Substitutions in a nanobody against a phospholipase

The target is a phospholipase from Actinomycetota, possibly a single domain of it: MTPNHHHSTVARPEHVMLDLGPGVGALVLHTGADLHGVEIEISPAGSDAERSHKQVHERPVAGRPLYGAVFDRLPAGEYTLWLDDRPLRRKVAVAGAAVTDISIKEAQQ

The starting nanobody, numbered sequentially like the target, is: QVQLVESGGALVQPGGSLRLSCAASGFTVSTALLRWYRQAPGKEREWVAGMNVKRGSISYEDSVKGRFTISRDDARNTVYLQMNSLKPEDTAVYYCNVYLGVDYWGQGTQVTVSS

All structures and effects on binding here are computed predictions, not measurements.

1. Q: Are Arg35→Lys and Asp103→Gln tolerated in the starting nanobody, our first template? A: No, predicted affinity falls sharply. Arg35 in CDR1 forms salt bridges with the target's Glu41 and Asp85, while Asp103 in CDR3 only grazes its His53. The variant has no reliable pose. Lysine keeps the charge but may be unable to span both carboxylates.

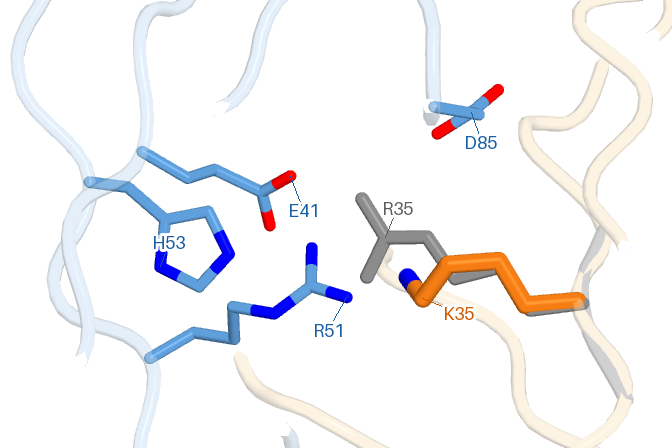
Arg35→Lys overlaid on the template's pose near Glu41, Arg51, His53 and Asp85, with the old side chain gray, the new orange and target residues blue. The close-ups each come from a single predicted structure, whose polar contacts are dashed; the text follows the consensus of the predictions, so the two can differ.

2. Q: Where does the Leu33→Val, Ser59→Arg variant land relative to the template? A: Far below it in predicted binding, with no dependable pose. Leu33 in CDR1 has no lasting contact, but Ser59 in CDR2 rests against the target's Arg86, which might repel another arginine.

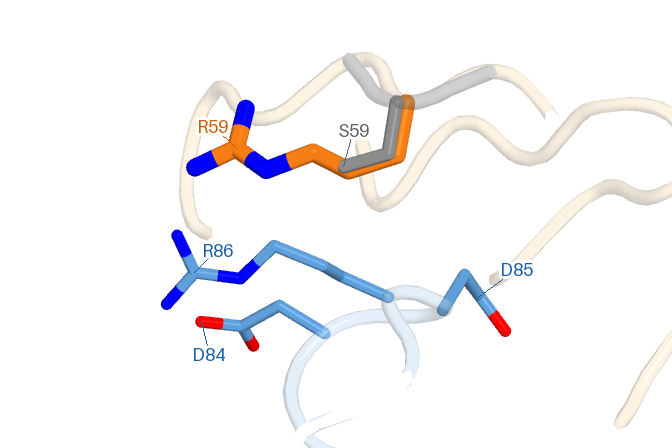
Ser59→Arg beside target Asp84, Asp85 and Arg86.

3. Q: Could you tell me whether the Met51→Val, Arg55→Val variant binds more tightly or more loosely? A: Much more loosely, the prediction says, and its placement is uncertain. In CDR2, Met51 only brushes the target's Asp85, whereas Arg55 lies against its Val38 and forms a salt bridge with its Asp84. Valine cannot supply that charge, a plausible cause.

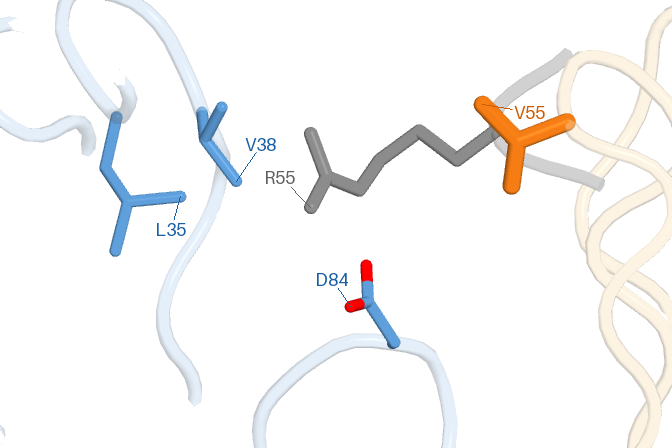
Arg55→Val overlaid on the template's pose near target Leu35, Val38 and Asp84.

4. Q: True or false: the Arg55→Lys, Ser57→His variant would outperform the template. A: False, it is predicted to underperform badly, without a settled pose. Ser57 in CDR2 hydrogen-bonds to the backbone of target Asp84. Histidine may fit poorly there, or lysine may be an inadequate stand-in for arginine.

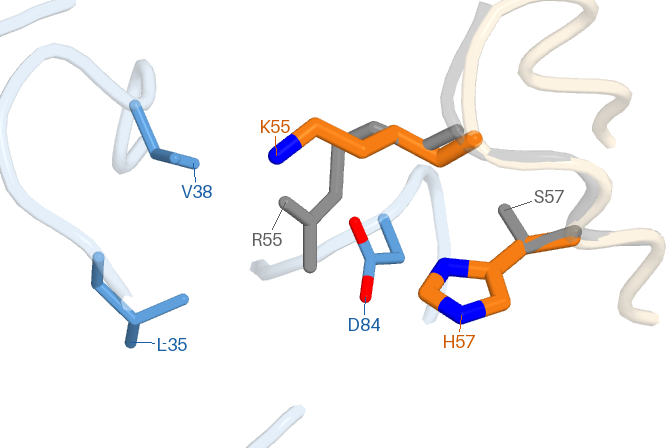
Arg55→Lys and Ser57→His overlaid on the template's pose near target Leu35, Val38 and Asp84.

5. Q: Are Arg55→Lys and Val102→Arg tolerated without loss of affinity? A: No, the predicted loss is large, and no trustworthy pose emerges. Val102 in CDR3 has no stable contact to lose. Both Lys55 variants fare badly, hinting that charge alone is insufficient, though neither tests lysine by itself.

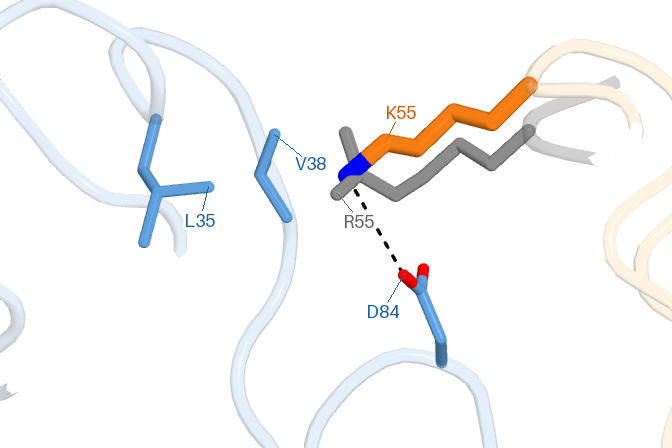
Arg55→Lys near target Leu35, Val38 and Asp84.

6. Q: Where does the Asn52→Gly, Asp103→Leu variant land? A: Far below the template in predicted binding, with its position unresolved. Asn52 in CDR2 only skims target Asp84, as Asp103 does target His53, so these contacts do not explain the drop.

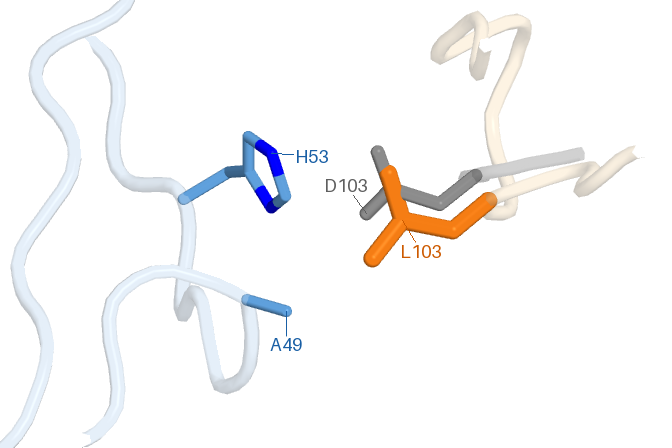
Asp103→Leu overlaid on the template's pose near target Ala49 and His53.

7. Q: Does the Arg55→Tyr, Asp103→Ser variant bind more tightly or more loosely? A: More loosely, by prediction, and with no convincing pose. Tyrosine could conceivably cover target Val38, but it cannot replace the salt bridge to Asp84. Serine's share in the loss is unknown.

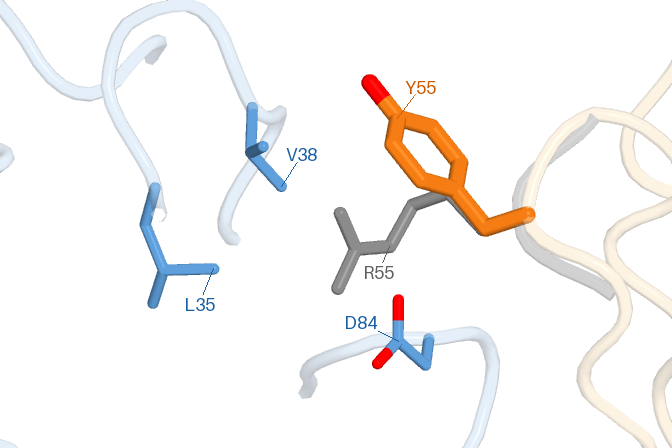
Arg55→Tyr overlaid on the template's pose near target Leu35, Val38 and Asp84.

8. Q: True or false: the Ser59→Asn, Asp103→Glu variant would outperform the template. A: True, it is predicted to bind better, and it becomes the template. Asn59 keeps the contact with target Arg86 and adds a hydrogen bond to the backbone of Asp84. The longer Glu103 rests on target His53 and hydrogen-bonds to it, despite approaching the like-charged Glu41. The nanobody's Glu44 also meets target Gly46. Extra reach may help at either substituted position.

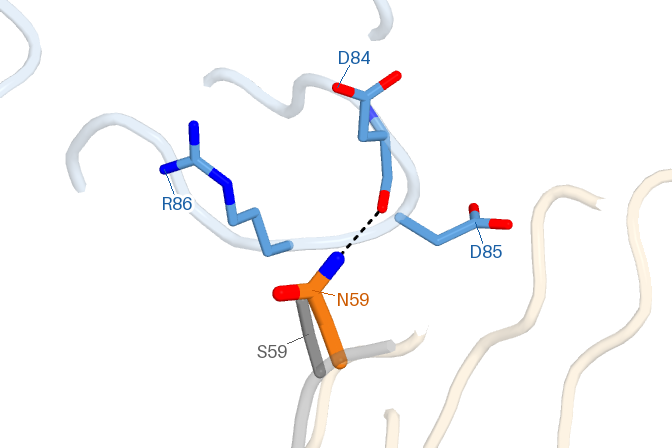
Ser59→Asn beside target Asp84, Asp85 and Arg86.

9. Q: Are Arg55→Phe and Tyr99→Ser tolerated? A: No, predicted affinity drops steeply, leaving no credible pose. Phenylalanine cannot pair with target Asp84, and serine removes the CDR3 ring that lies against target His53. Either loss could matter.

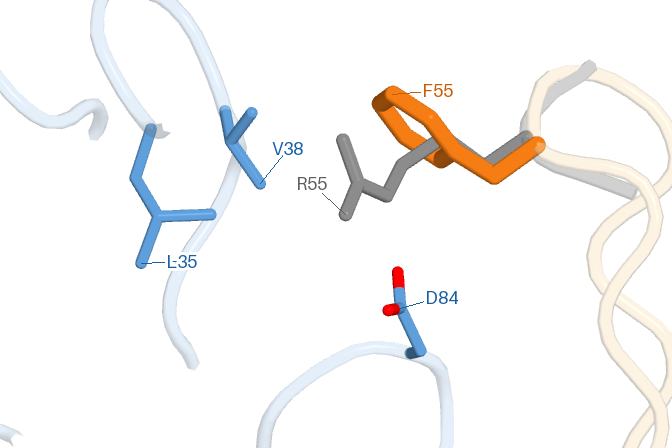
Arg55→Phe overlaid on the template's pose near target Leu35, Val38 and Asp84.

10. Q: Where does the Ser57→Asn, Tyr99→Asn variant land? A: Far below the template, as computed, and without a reliable pose. Ser57 now only grazes target Asp84, so the likelier problem is that Asn99 is too short to replace tyrosine against target His53.

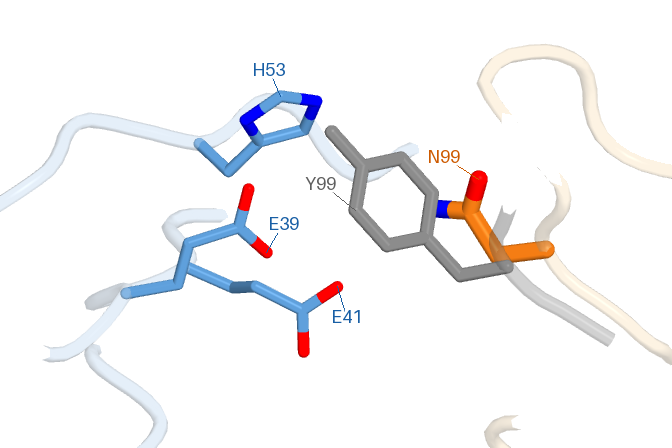
Tyr99→Asn near target Glu39, Glu41 and His53.

11. Q: Would you say the Asn59→His, Tyr99→Ser variant binds more tightly or more loosely? A: Much more loosely, according to the prediction. His59 preserves asparagine's contacts with the target's Asp84 backbone and Arg86, but Ser99 makes no lasting contact. The nanobody's Glu103 also lets go of His53, and its Arg55 leaves Val38. This suggests that a large residue at 99 supports the wider interface.

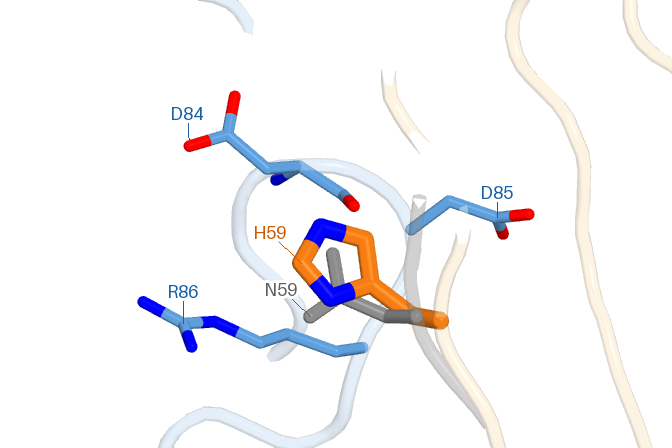
Asn59→His beside target Asp84, Asp85 and Arg86.

12. Q: True or false: the Leu34→Phe, Arg55→Gly variant would outperform the template. A: False, it is expected to underperform, and it adopts a different pose. Leu34 in CDR1 just brushes target Asp85, while neither Phe34 nor Gly55 stays in touch with the target. Losing arginine's hold on Val38 and Asp84 may let the nanobody shift.

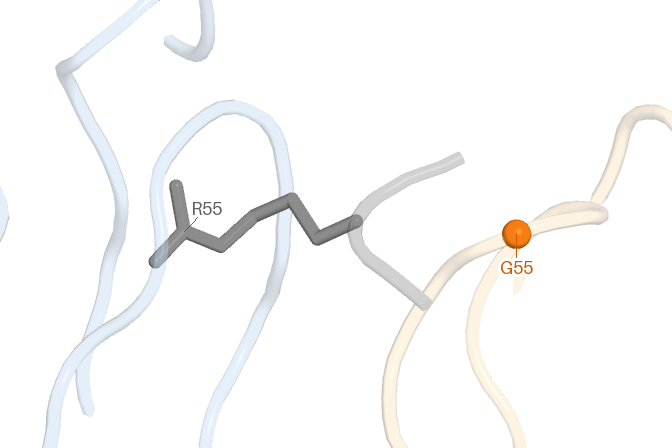
Arg55→Gly, with the template overlaid on the new pose and no target residue near enough to draw.

13. Q: Are Arg55→His and Glu103→Thr tolerated? A: No, much of the predicted affinity is lost, along with any clear pose. Histidine, usually neutral, is a poor salt-bridge partner for target Asp84, and threonine probably falls short of target His53.

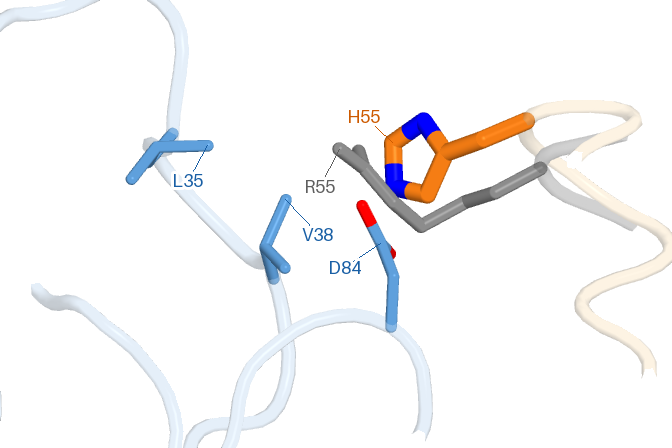
Arg55→His overlaid on the template's pose near target Leu35, Val38 and Asp84.

14. Q: Where does the Ser57→Gly, Tyr99→Leu variant land? A: Far below the template in predicted binding, with no dependable placement. Leucine may not reproduce tyrosine's fit against target His53, and glycine could loosen CDR2 near target Asp84.

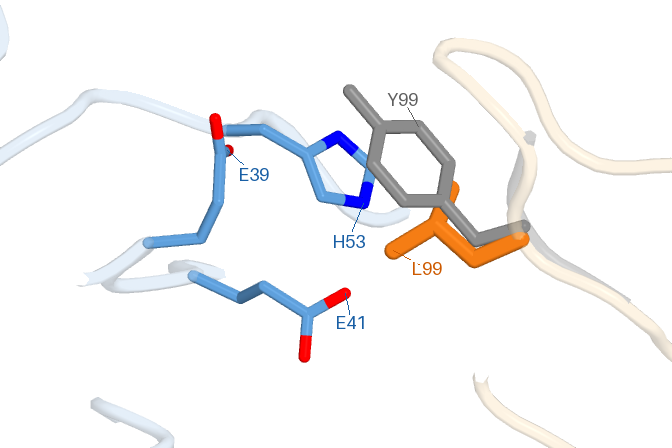
Tyr99→Leu overlaid on the template's pose near target Glu39, Glu41 and His53.

15. Q: Could you tell me whether the Asn52→Arg, Arg55→Gln variant binds more tightly or more loosely? A: Neither; it is predicted to bind about as well, and the template stays. In a different pose, Arg52 takes over the contact with target Val38 and the salt bridge to Asp84, while Gln55 still touches Asp84. This patch seems to want an arginine, but can accept it from another position.

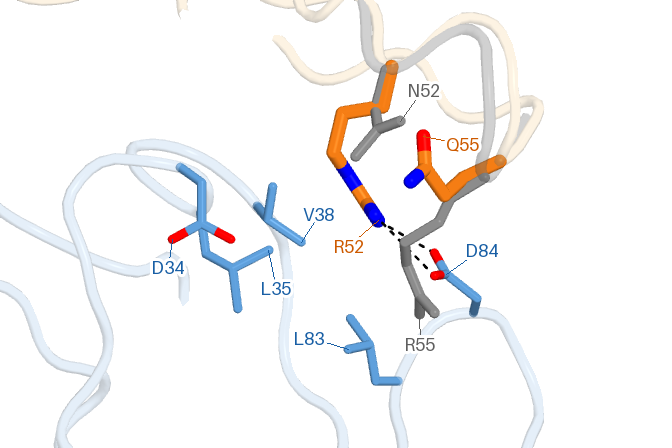
Asn52→Arg and Arg55→Gln, with the template overlaid on the new pose, near target Leu35, Val38, Leu83 and Asp84.

16. Q: True or false: the Ser57→Arg, Tyr99→Arg variant would outperform the template. A: True, predicted binding improves, and both substitutions are carried forward. Arg57 settles against target Asp84. Arg99 keeps tyrosine's contact with target His53 and adds salt bridges to Glu39 and Glu41, although the nanobody's Glu103 loses its hold on His53. Unlike serine, asparagine or leucine, arginine offers length and positive charge, which probably suit this acidic strand.

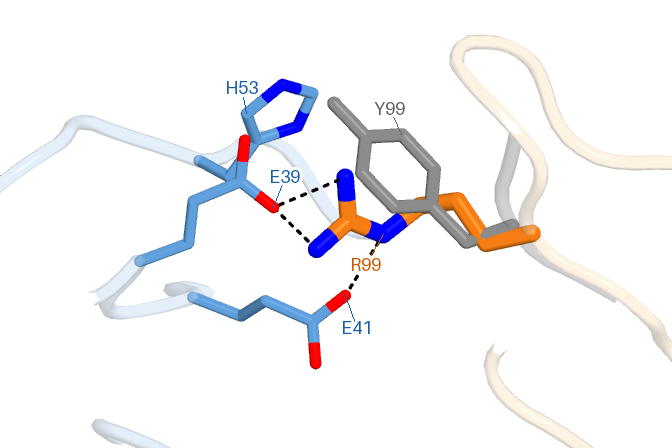
Tyr99→Arg beside target Glu39, Glu41 and His53.

17. Q: Are Val29→Phe and Leu33→Lys tolerated without loss of affinity? A: Yes, predicted affinity even improves, and this variant becomes the template. Position 29 in CDR1 has no lasting target contact before or after. Lys33 forms salt bridges with target Glu39 and Glu41, which leucine could not, and the nanobody's Asn52 now rests on Asp84. Lysine is the likelier contributor, though it is not tested alone.

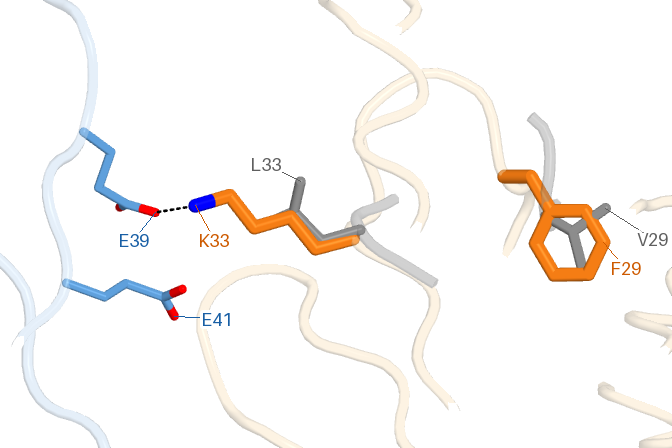
Leu33→Lys and Val29→Phe, with target Glu39 and Glu41.

The best design overall carries Val29→Phe, Leu33→Lys, Ser57→Arg, Ser59→Asn, Tyr99→Arg and Asp103→Glu. It has a confidently modelled interface and is predicted to bind far better than the start: QVQLVESGGALVQPGGSLRLSCAASGFTFSTAKLRWYRQAPGKEREWVAGMNVKRGRINYEDSVKGRFTISRDDARNTVYLQMNSLKPEDTAVYYCNVRLGVEYWGQGTQVTVSS

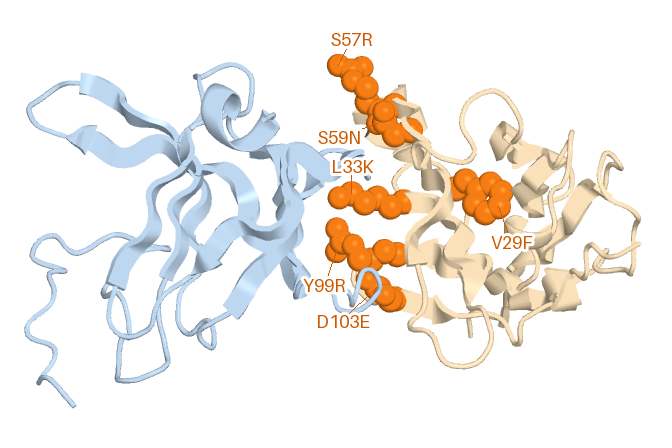
The final complex, with the target pale blue, the nanobody pale orange and the substituted side chains as orange spheres.

What does this target want? The predictions favor long, positive side chains facing its acidic residues. The nanobody's Lys33 and Arg99 pair with target Glu39 and Glu41, Arg99 also hydrogen-bonds to His53, and Arg35 bridges Glu41 and Asp85. Around target Asp84, they favor salt bridges from Arg55 and Arg57 and hydrogen bonds from Asn52 and Asn59, with Arg55 also covering Val38.

The framework's aromatic residues, never varied here, supply packing. Tyr37 lies on target Asp48 and Ala49, Trp105 on Ala49, and Trp47 on Asp48, Trp82, Asp85 and Pro87.

The predictions discourage replacing Arg55 without another arginine nearby, shortening residue 99, swapping Arg35 for lysine, or placing arginine at 59 beside target Arg86. Because every substitution comes paired with another, these preferences remain inferences.